# Minibinder variants against the electron transfer subunit of dihydroorotate oxidase B

The binder covered a mixed surface on the electron transfer subunit of Chthonomonas dihydroorotate oxidase B: a helical patch with exposed nonpolar side chains, an adjoining strand and loop, and a second strand rich in basic residues.

Target sequence: MYSTQESAIVPPLARQEIMAKIVTKRRIAQNVFEMVFHAPSIAHTAQAGQYVEILYGQDYAPLLRRPFSIYRVDRAQETFSILFLARGSFTSGLSQKRRGSFISIIGPLGRPFQWDTVQPRQHILVAGGIGAPPLYFLAETLHNARAYRDVGDIVVLNGARTRSLLIGIVEFSRLNVHLYTMTDDGTHGEKGLVTDRLRFLLEQPCHLPRTLYACGPNPMLKTVATIANEFRVPCQVSVETSMPCGIGFCNGCVVAQNTPQGTHYVRACWEGPVFDANTLVW

Starting binder, 94 residues: SREEELRKSWEEGKEKYEAAAAELRERLKKSNATDEMESIFLKIDILVDFLYGPGGEEYFFLLEDPDDAEDPLEYTEETIDDLKDELEELLENQ

Here is the predicted structure of the unmutated complex.
């Protein structure tokens, strides 16, 4: 039995705008911010792999909402956070919003990661760069589930091109997980690609059935999907795409998917952002 | 200045925790190390290198408001000391 699958004929939540107060904002690296919002409805219902749509401007700027993965949730404080790189006009403007400001948010949205709630597994989480947030949320979800059941092993492969792009090292280290950190250039942790470490791990014997979860740059996701297929391991990926409406109204978030009836285009905002890797066209 | 105080704390933390990690590495080499012990040590080693290795001071000093800054020694104690204590206990129980 998998988390949310059998109980998750979830009707679409009302796509209601909420005005969420910024509780804290912290720059955690050059141009990388964590922003924490007070939002009881999102904090109580969010699941790992879900996202929110954010809008903050007045008078037609900015015009469209932008998606952000849910990073951390504090149910006691009724808060959630996002993590973002401030490199475009939307994210730069967002980074300048202050504590106490109210921001328009719709969420939680999207299909979450699904994990086995009955049998213990070796859960292998492959995080690349700014893709770390949804996998941190999953790692914490699995870590907390240990209070109620034998989850098995939790392994986090956390990588980036260079040290300054590594996300969540301290946060992952606080969880009871096996953590491996890689940089392409060797500036922190092991030198090399997360996908090389993944292949090495899968080549080792393991008494638990394995499952993969990945979020990061598309070339990384393609390589993870290839490795997962080679080793016959189930794999879920969270895809990066534009999600202008977040409610399935436009088709700006489409990804290609193989089905028994041929190749179809589905909306990541509605049918994803989390997909089984073997169903996607890479 | 506050920045000068934080940098002094960072330098004290660097000396303390790099030495502690080196000592634990040597104790681990001389022990009958388990996978659990090695996993805990890897986290300590990664954290010490992240906080105190090359580029580490940027983690503490890349701030919008220096008055909101975390003291590096206190932050490191809150982050690493439970891991150190756990590993030391496992080493002593061999």
């Amino acid at each position: 039995m998998y988390s949310t699958q059998e109980s998750a004929i979830v009707p679409p939540l009302a796509r209601q705008e909420i005005m969420a107060k910024i509780v804290t904002k912290r720059r955690i690296a050059q141009n990388v911010f964590e922003m924490v919002f007070h939002a009881p409805s999102i904090a109580h219902t969010a699941q790992a792999g879900q996202y929110v749509e954010i809008l903050y401007g007045q008078d037609y700027a900015p015009l469209l909402r932008r998606p952000f993965s849910i990073y951390r949730v504090d149910r006691a404080q009724e808060t959630f956070s996002i993590l973002f790189l401030a490199r475009g006009s939307f994210t730069s403007g967002l980074s300048q919003k202050r504590r106490g400001s109210f921001i328009s948010i719709i969420g939680p949205l999207g299909r979450p990661f699904q994990w086995d709630t009955v049998q213990p597994r070796q859960h292998i989480l492959v995080a690349g760069g700014i893709g770390a947030p949804p996998l941190y949320f999953l790692a914490e979800t699995l870590h907390n589930a240990r209070a109620y059941r034998d989850v098995g092993d939790i392994v986090v492969l956390n990588g980036a091109r260079t040290r300054s792009l590594l996300i969540g090292i301290v946060e992952f280290s606080r969880l009871n997980v096996h953590l491996y950190t890689m940089t392409d250039d060797g500036t922190h942790g092991e030198k090399g690609l997360v996908t090389d470490r993944l292949r090495f791990l899968l080549e080792q014997p393991c008494h638990l059935p394995r499952t993969l979860y990945a979020c990061g740059p598309n070339p990384m996701l393609k390589t993870v999907a290839t490795i997962a297929n080679e080793f016959r391991v189930p794999c879920q990926v969270s895809v990066e795409t534009s999600m202008p409406c977040g409610i399935g109204f436009c088709n700006g978030c489409v990804v290609a998917q193989n089905t028994p009836q041929g190749t179809h285009y589905v909306r990541a905002c509605w049918e994803g952002p989390v997909f089984d890797a073997n169903t996607l066209v890479w | 200045s506050r920045e000068e105080e934080l940098r002094k704390s960072w330098e004290e933390g660097k000396e303390k925790y790099e030495a502690a990690a080196a000592e634990l590495r040597e104790r681990l080499k001389k022990s009958n190390a388990t996978d659990e012990m090695e996993s805990i040590f890897l986290k300590i080693d990664i954290l010490v290198d992240f906080l105190y290795g090359p580029g580490g001071e940027e983690y503490f000093f890349l701030l919008e408001d220096p008055d909101d800054a975390e003291d590096p020694l206190e932050y490191t104690e809150e982050t690493i000391d439970d891991l150190k204590d756990e590993l030391e206990e496992l080493l002593e129980n061999q």

All structures and effects were computed by a prediction model, and none was measured in a lab. Each variant was made from the working design, meaning the best one up to that point, and compared with it.

## Binder helix 2 and the target's helical patch

The first variant, L47Y, replaced a helix 2 leucine that rested against target V170 and S173. It was strongly disfavored by the calculation. No reliable binding arrangement emerged, possibly because the rigid tyrosine ring was too large for the space beside the target helix.

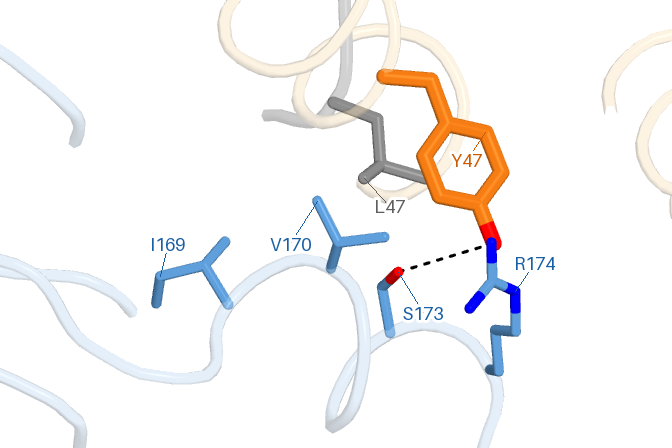
Binder L47Y near target I169, V170, S173 and R174, with the old side chain in gray, the new one in orange and target residues in blue. Dashes in these pictures mark polar contacts in a single prediction; a bond that most other predictions lack is treated as absent in the text.

I46L and L47V were tried together. Binder I46 lay against target T181 and H188, and L47 against V170 and S173. The predicted effect was large and negative, and the binder could not be placed with confidence. Both changes kept nonpolar character but altered branching, suggesting a problem of shape, although neither could be blamed individually.

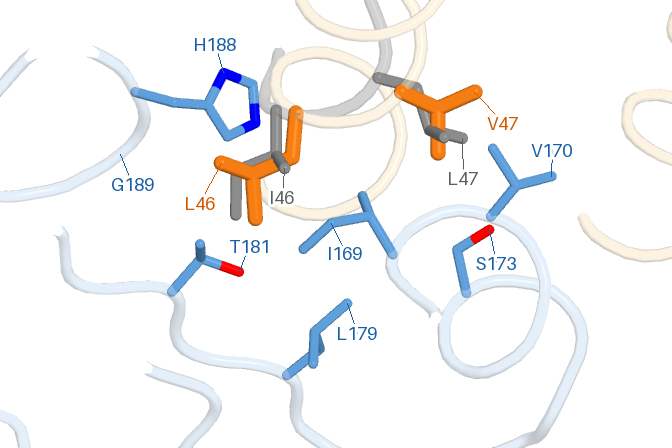
Binder I46L and L47V with target V170, S173, T181 and H188.

F50D changed a helix 2 phenylalanine that touched target R163, I169, V170 and H188, and whose backbone hydrogen-bonded to R163. It was predicted to destabilize the complex greatly, leaving no dependable pose. Despite the nearby arginine, a carboxylate was probably costly to strip of water on this partly nonpolar surface.

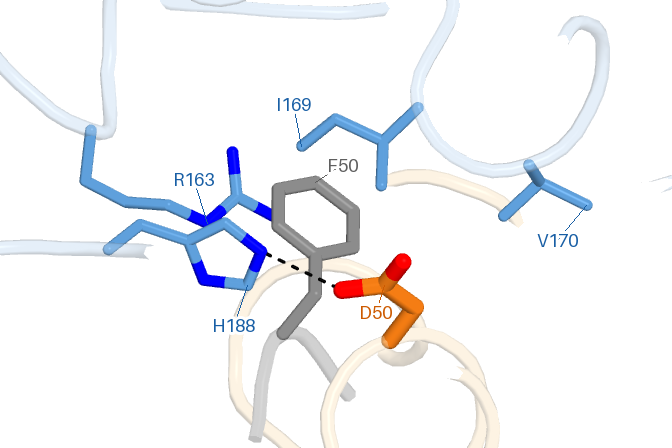
Binder F50D with target R163, I169, V170 and H188.

L47N put a small amide where leucine had met target V170 and S173. The predicted effect was about neutral, so the starting binder remained the working design. N47 only grazed S173, while binder S39, L42 and D65 gained contacts with target Y180, L179 and R99, respectively. These may have offset the lost packing.

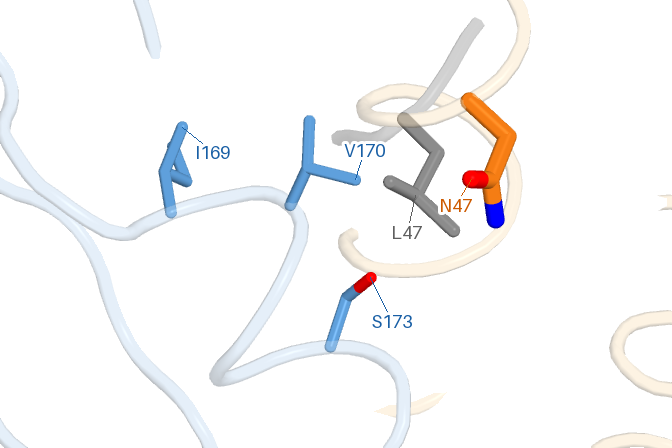
Binder L47N beside target I169, V170 and S173.

## Binder helix 4

T76I replaced a helix 4 threonine that had no consistent contact with the target. The calculation strongly favored it, and it entered the working design. I76 settled against target V170 and the binder shifted. Binder L47 now reached target I169, and binder T79 packed against V170 and R174. Binder F50 left V170, and binder E64 and D68 lost their salt bridges to target K25 and R99. Exchanging a hydroxyl for more hydrocarbon likely let helix 4 cover the target valine, outweighing those losses.

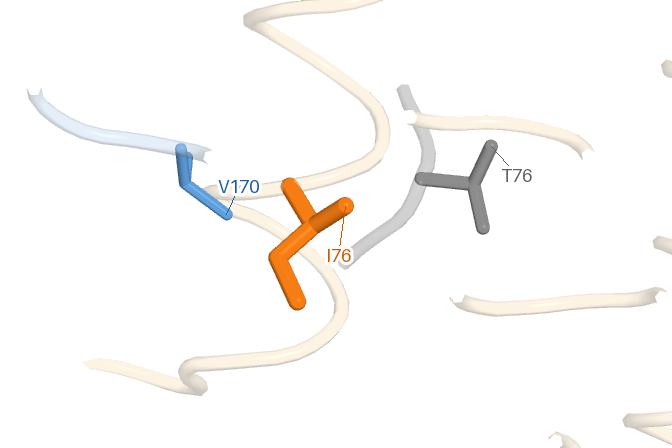
Binder T76I beside target V170, with the old binder superimposed on the new pose.

## Around target R163, S173 and H188

F50D was then tested with I76 in place. Here the phenylalanine touched target R163, L166, I169 and H188 and retained its backbone hydrogen bond. The predicted effect was again strongly negative. No trustworthy pose was found, consistent with a charge being unwelcome there in either arrangement.

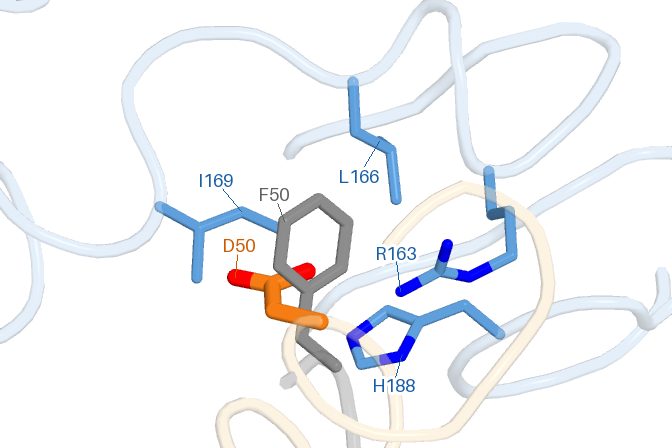
Binder F50D, overlaid on the earlier design's pose, with target R163, L166, I169 and H188.

F50Q exchanged the same ring for an uncharged amide. Predicted stability was essentially unchanged, and the change was not kept. Q50 preserved the backbone bond to target R163 but packed only against H188, while binder I46 lost touch with target L179. This suggested that aspartate's charge or shortness had mattered more than removal of the ring.

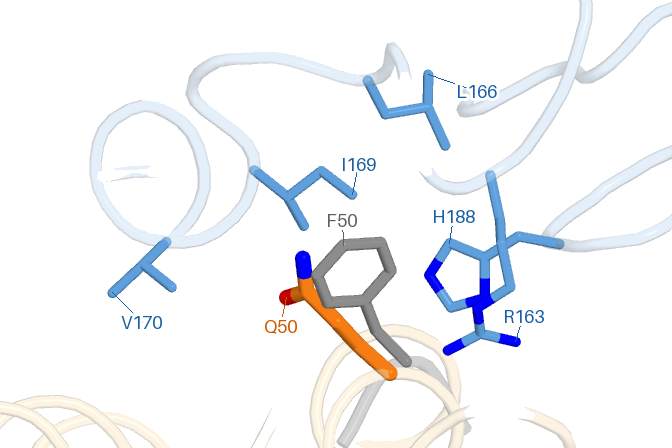
Binder F50Q with target R163, L166, I169, V170 and H188.

L47M altered the leucine now lying across target I169, V170 and S173. It was disfavored by the calculation. M47 kept V170 and S173 but missed I169, and binder I46 lost its contact with target L179. The longer, more flexible methionine may have fitted less well in a site suited to compact side chains.

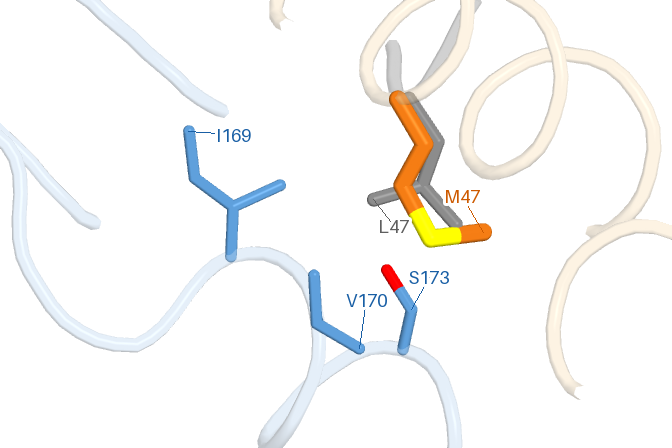
Binder L47M beside target I169, V170 and S173.

L47N was next combined with D49Q, changing that leucine and a helix 2 aspartate that touched and hydrogen-bonded to target H188. The pair was predicted to destabilize the complex severely, and no reliable contacts could be assigned. The earlier neutrality of L47N cast suspicion on D49Q, but that test preceded the shift in pose, so either change or both could have been responsible.

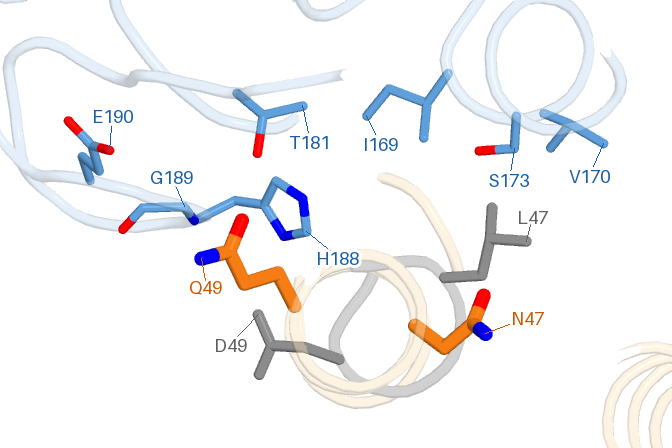
Binder L47N and D49Q, overlaid on the earlier design's pose, with target I169, V170, S173 and H188.

Another variant paired L51M in helix 2 with L83E in helix 4. L51 had no persistent target contact, and L83 only brushed target S173. The predicted effect was negative. The new residues were similarly peripheral, but binder L47 lost target I169, and binder K43 traded a hydrogen bond to the backbone of target V177 for one to that of S173. Altered packing within the binder may have nudged helix 2, though the two changes were not separated.

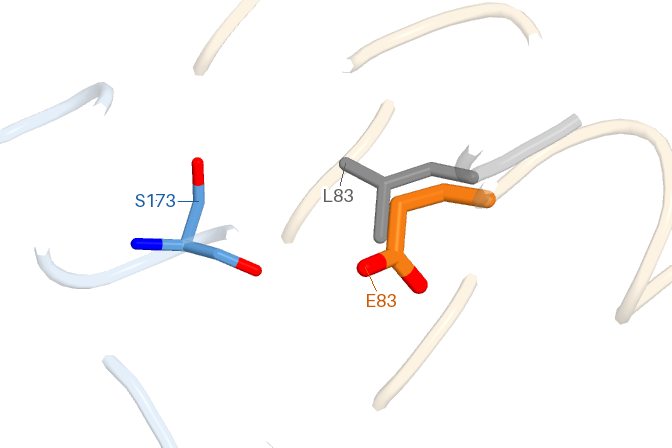
Binder L83E next to target S173.

## The target's strands

L42R replaced a helix 2 leucine that leaned on Y180 in a target strand. It was predicted to stabilize the complex and joined I76 in the working design. R42 still packed against Y180 and also hydrogen-bonded to it. Arginine probably suited this tyrosine because its hydrocarbon stem could preserve packing while its tip offered a polar partner.

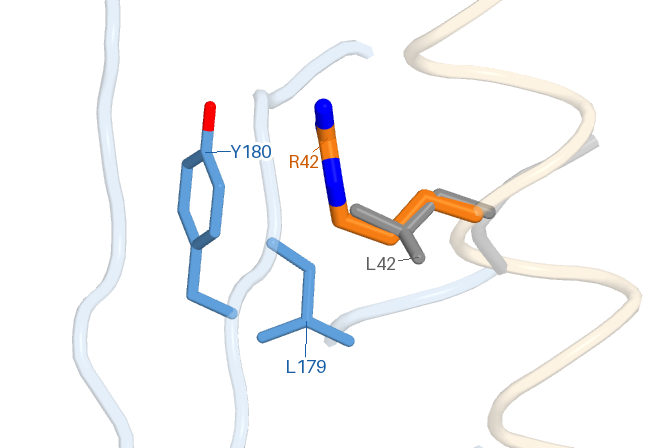
Binder L42R with target L179 and Y180.

L62S in helix 3 came together with P72R in helix 4. L62 had rested on target R27 and A29, whereas P72 made no lasting contact. The calculation favored the pair, and both were carried forward. S62 only skimmed target R27 and Q30, but binder R72 packed against target I28 and formed a salt bridge with E171. Binder Y59 gained contact with target A29 and a hydrogen bond to the I28 backbone, and the backbone of binder L63 bonded to target R27. Binder F50 lost target L166. The salt bridge, a closer approach allowed by the small serine, or both may have contributed.

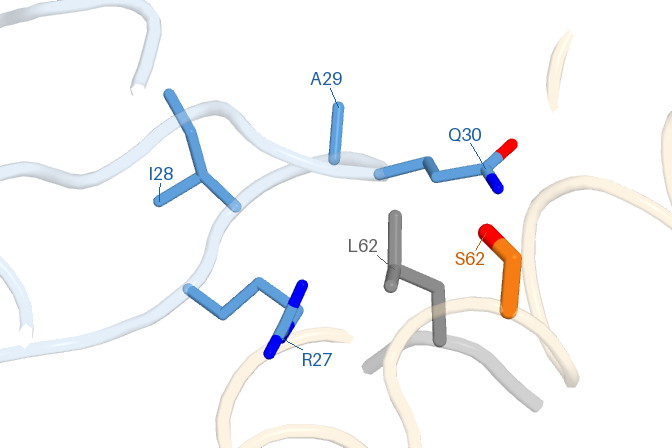
Binder L62S with target R27, I28, A29 and Q30.

## The surface beside target H188

F50Y was paired with D67E. Binder F50 touched target R163, I169 and H188, while D67 in helix 4 had no regular target partner. The calculation showed no clear preference, and the working design stood. Y50 reproduced the phenylalanine's packing and backbone bond, and E67 also lacked a steady contact. The added hydroxyl appeared to be accommodated without contributing.

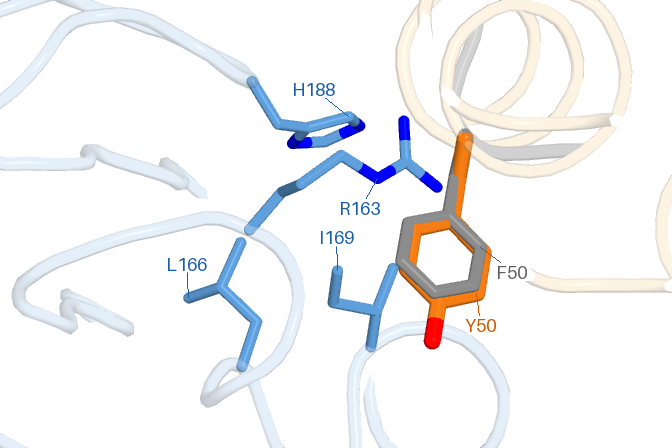
Binder F50Y with target R163, L166, I169 and H188.

F50Y was also combined with I46D. Binder I46 lay against target L179, T181 and H188, with a hydrogen bond from its backbone to H188. The predicted effect was roughly neutral, and neither change was adopted. Y50 again kept the ring's contacts, while D46 gave up the isoleucine's and hydrogen-bonded to target T181. That bond may have compensated for the missing packing.

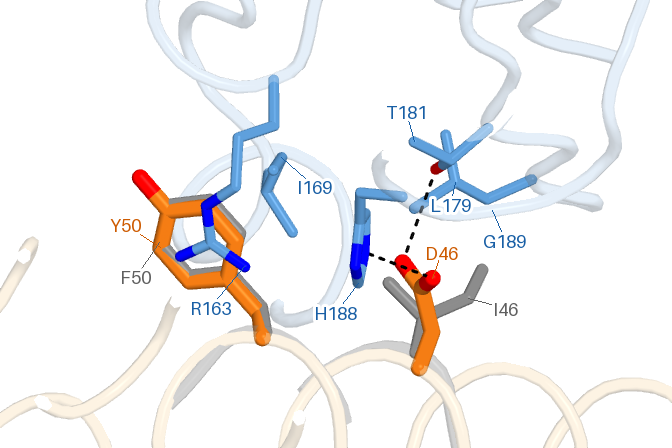
Binder F50Y and I46D with target R163, I169, L179, T181 and H188.

## The interface as a whole

The best design carried L42R, L62S, P72R and T76I, and the calculation favored it strongly over the start.

Final binder: SREEELRKSWEEGKEKYEAAAAELRERLKKSNATDEMESIFRKIDILVDFLYGPGGEEYFFSLEDPDDAEDRLEYIEETIDDLKDELEELLENQ

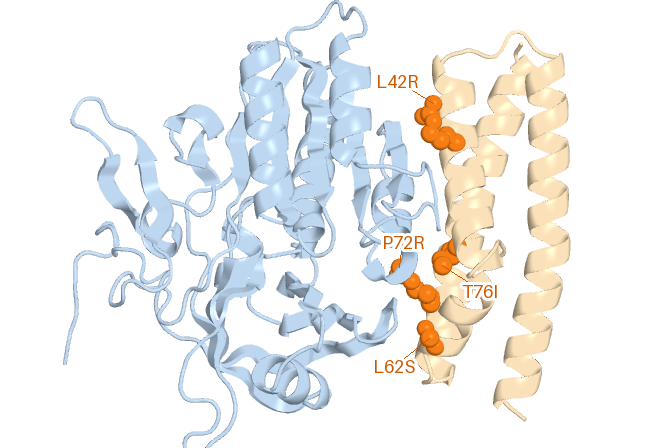
The whole final complex, with the target in pale blue, the binder in pale orange and side chains differing from the start as orange spheres.

The predictions favored covering target I169 and V170 with aliphatic side chains, particularly isoleucine at binder position 76, alongside leucine at 47 and supported by binder Y75 and T79. Around that patch they favored arginine at 42 against target Y180 and, as a pair, serine at 62 with arginine at 72, the latter reaching target I28 and E171. Binder S39 and K43, never varied, supplied hydrogen bonds to target H178 and the nearby backbone.

Binder position 50 accepted uncharged phenylalanine, tyrosine or glutamine, and 46 accepted isoleucine or, alongside Y50, aspartate. The predictions argued against aspartate at 50, tyrosine or methionine at 47, and the pairs I46L with L47V, L47N with D49Q, and L51M with L83E.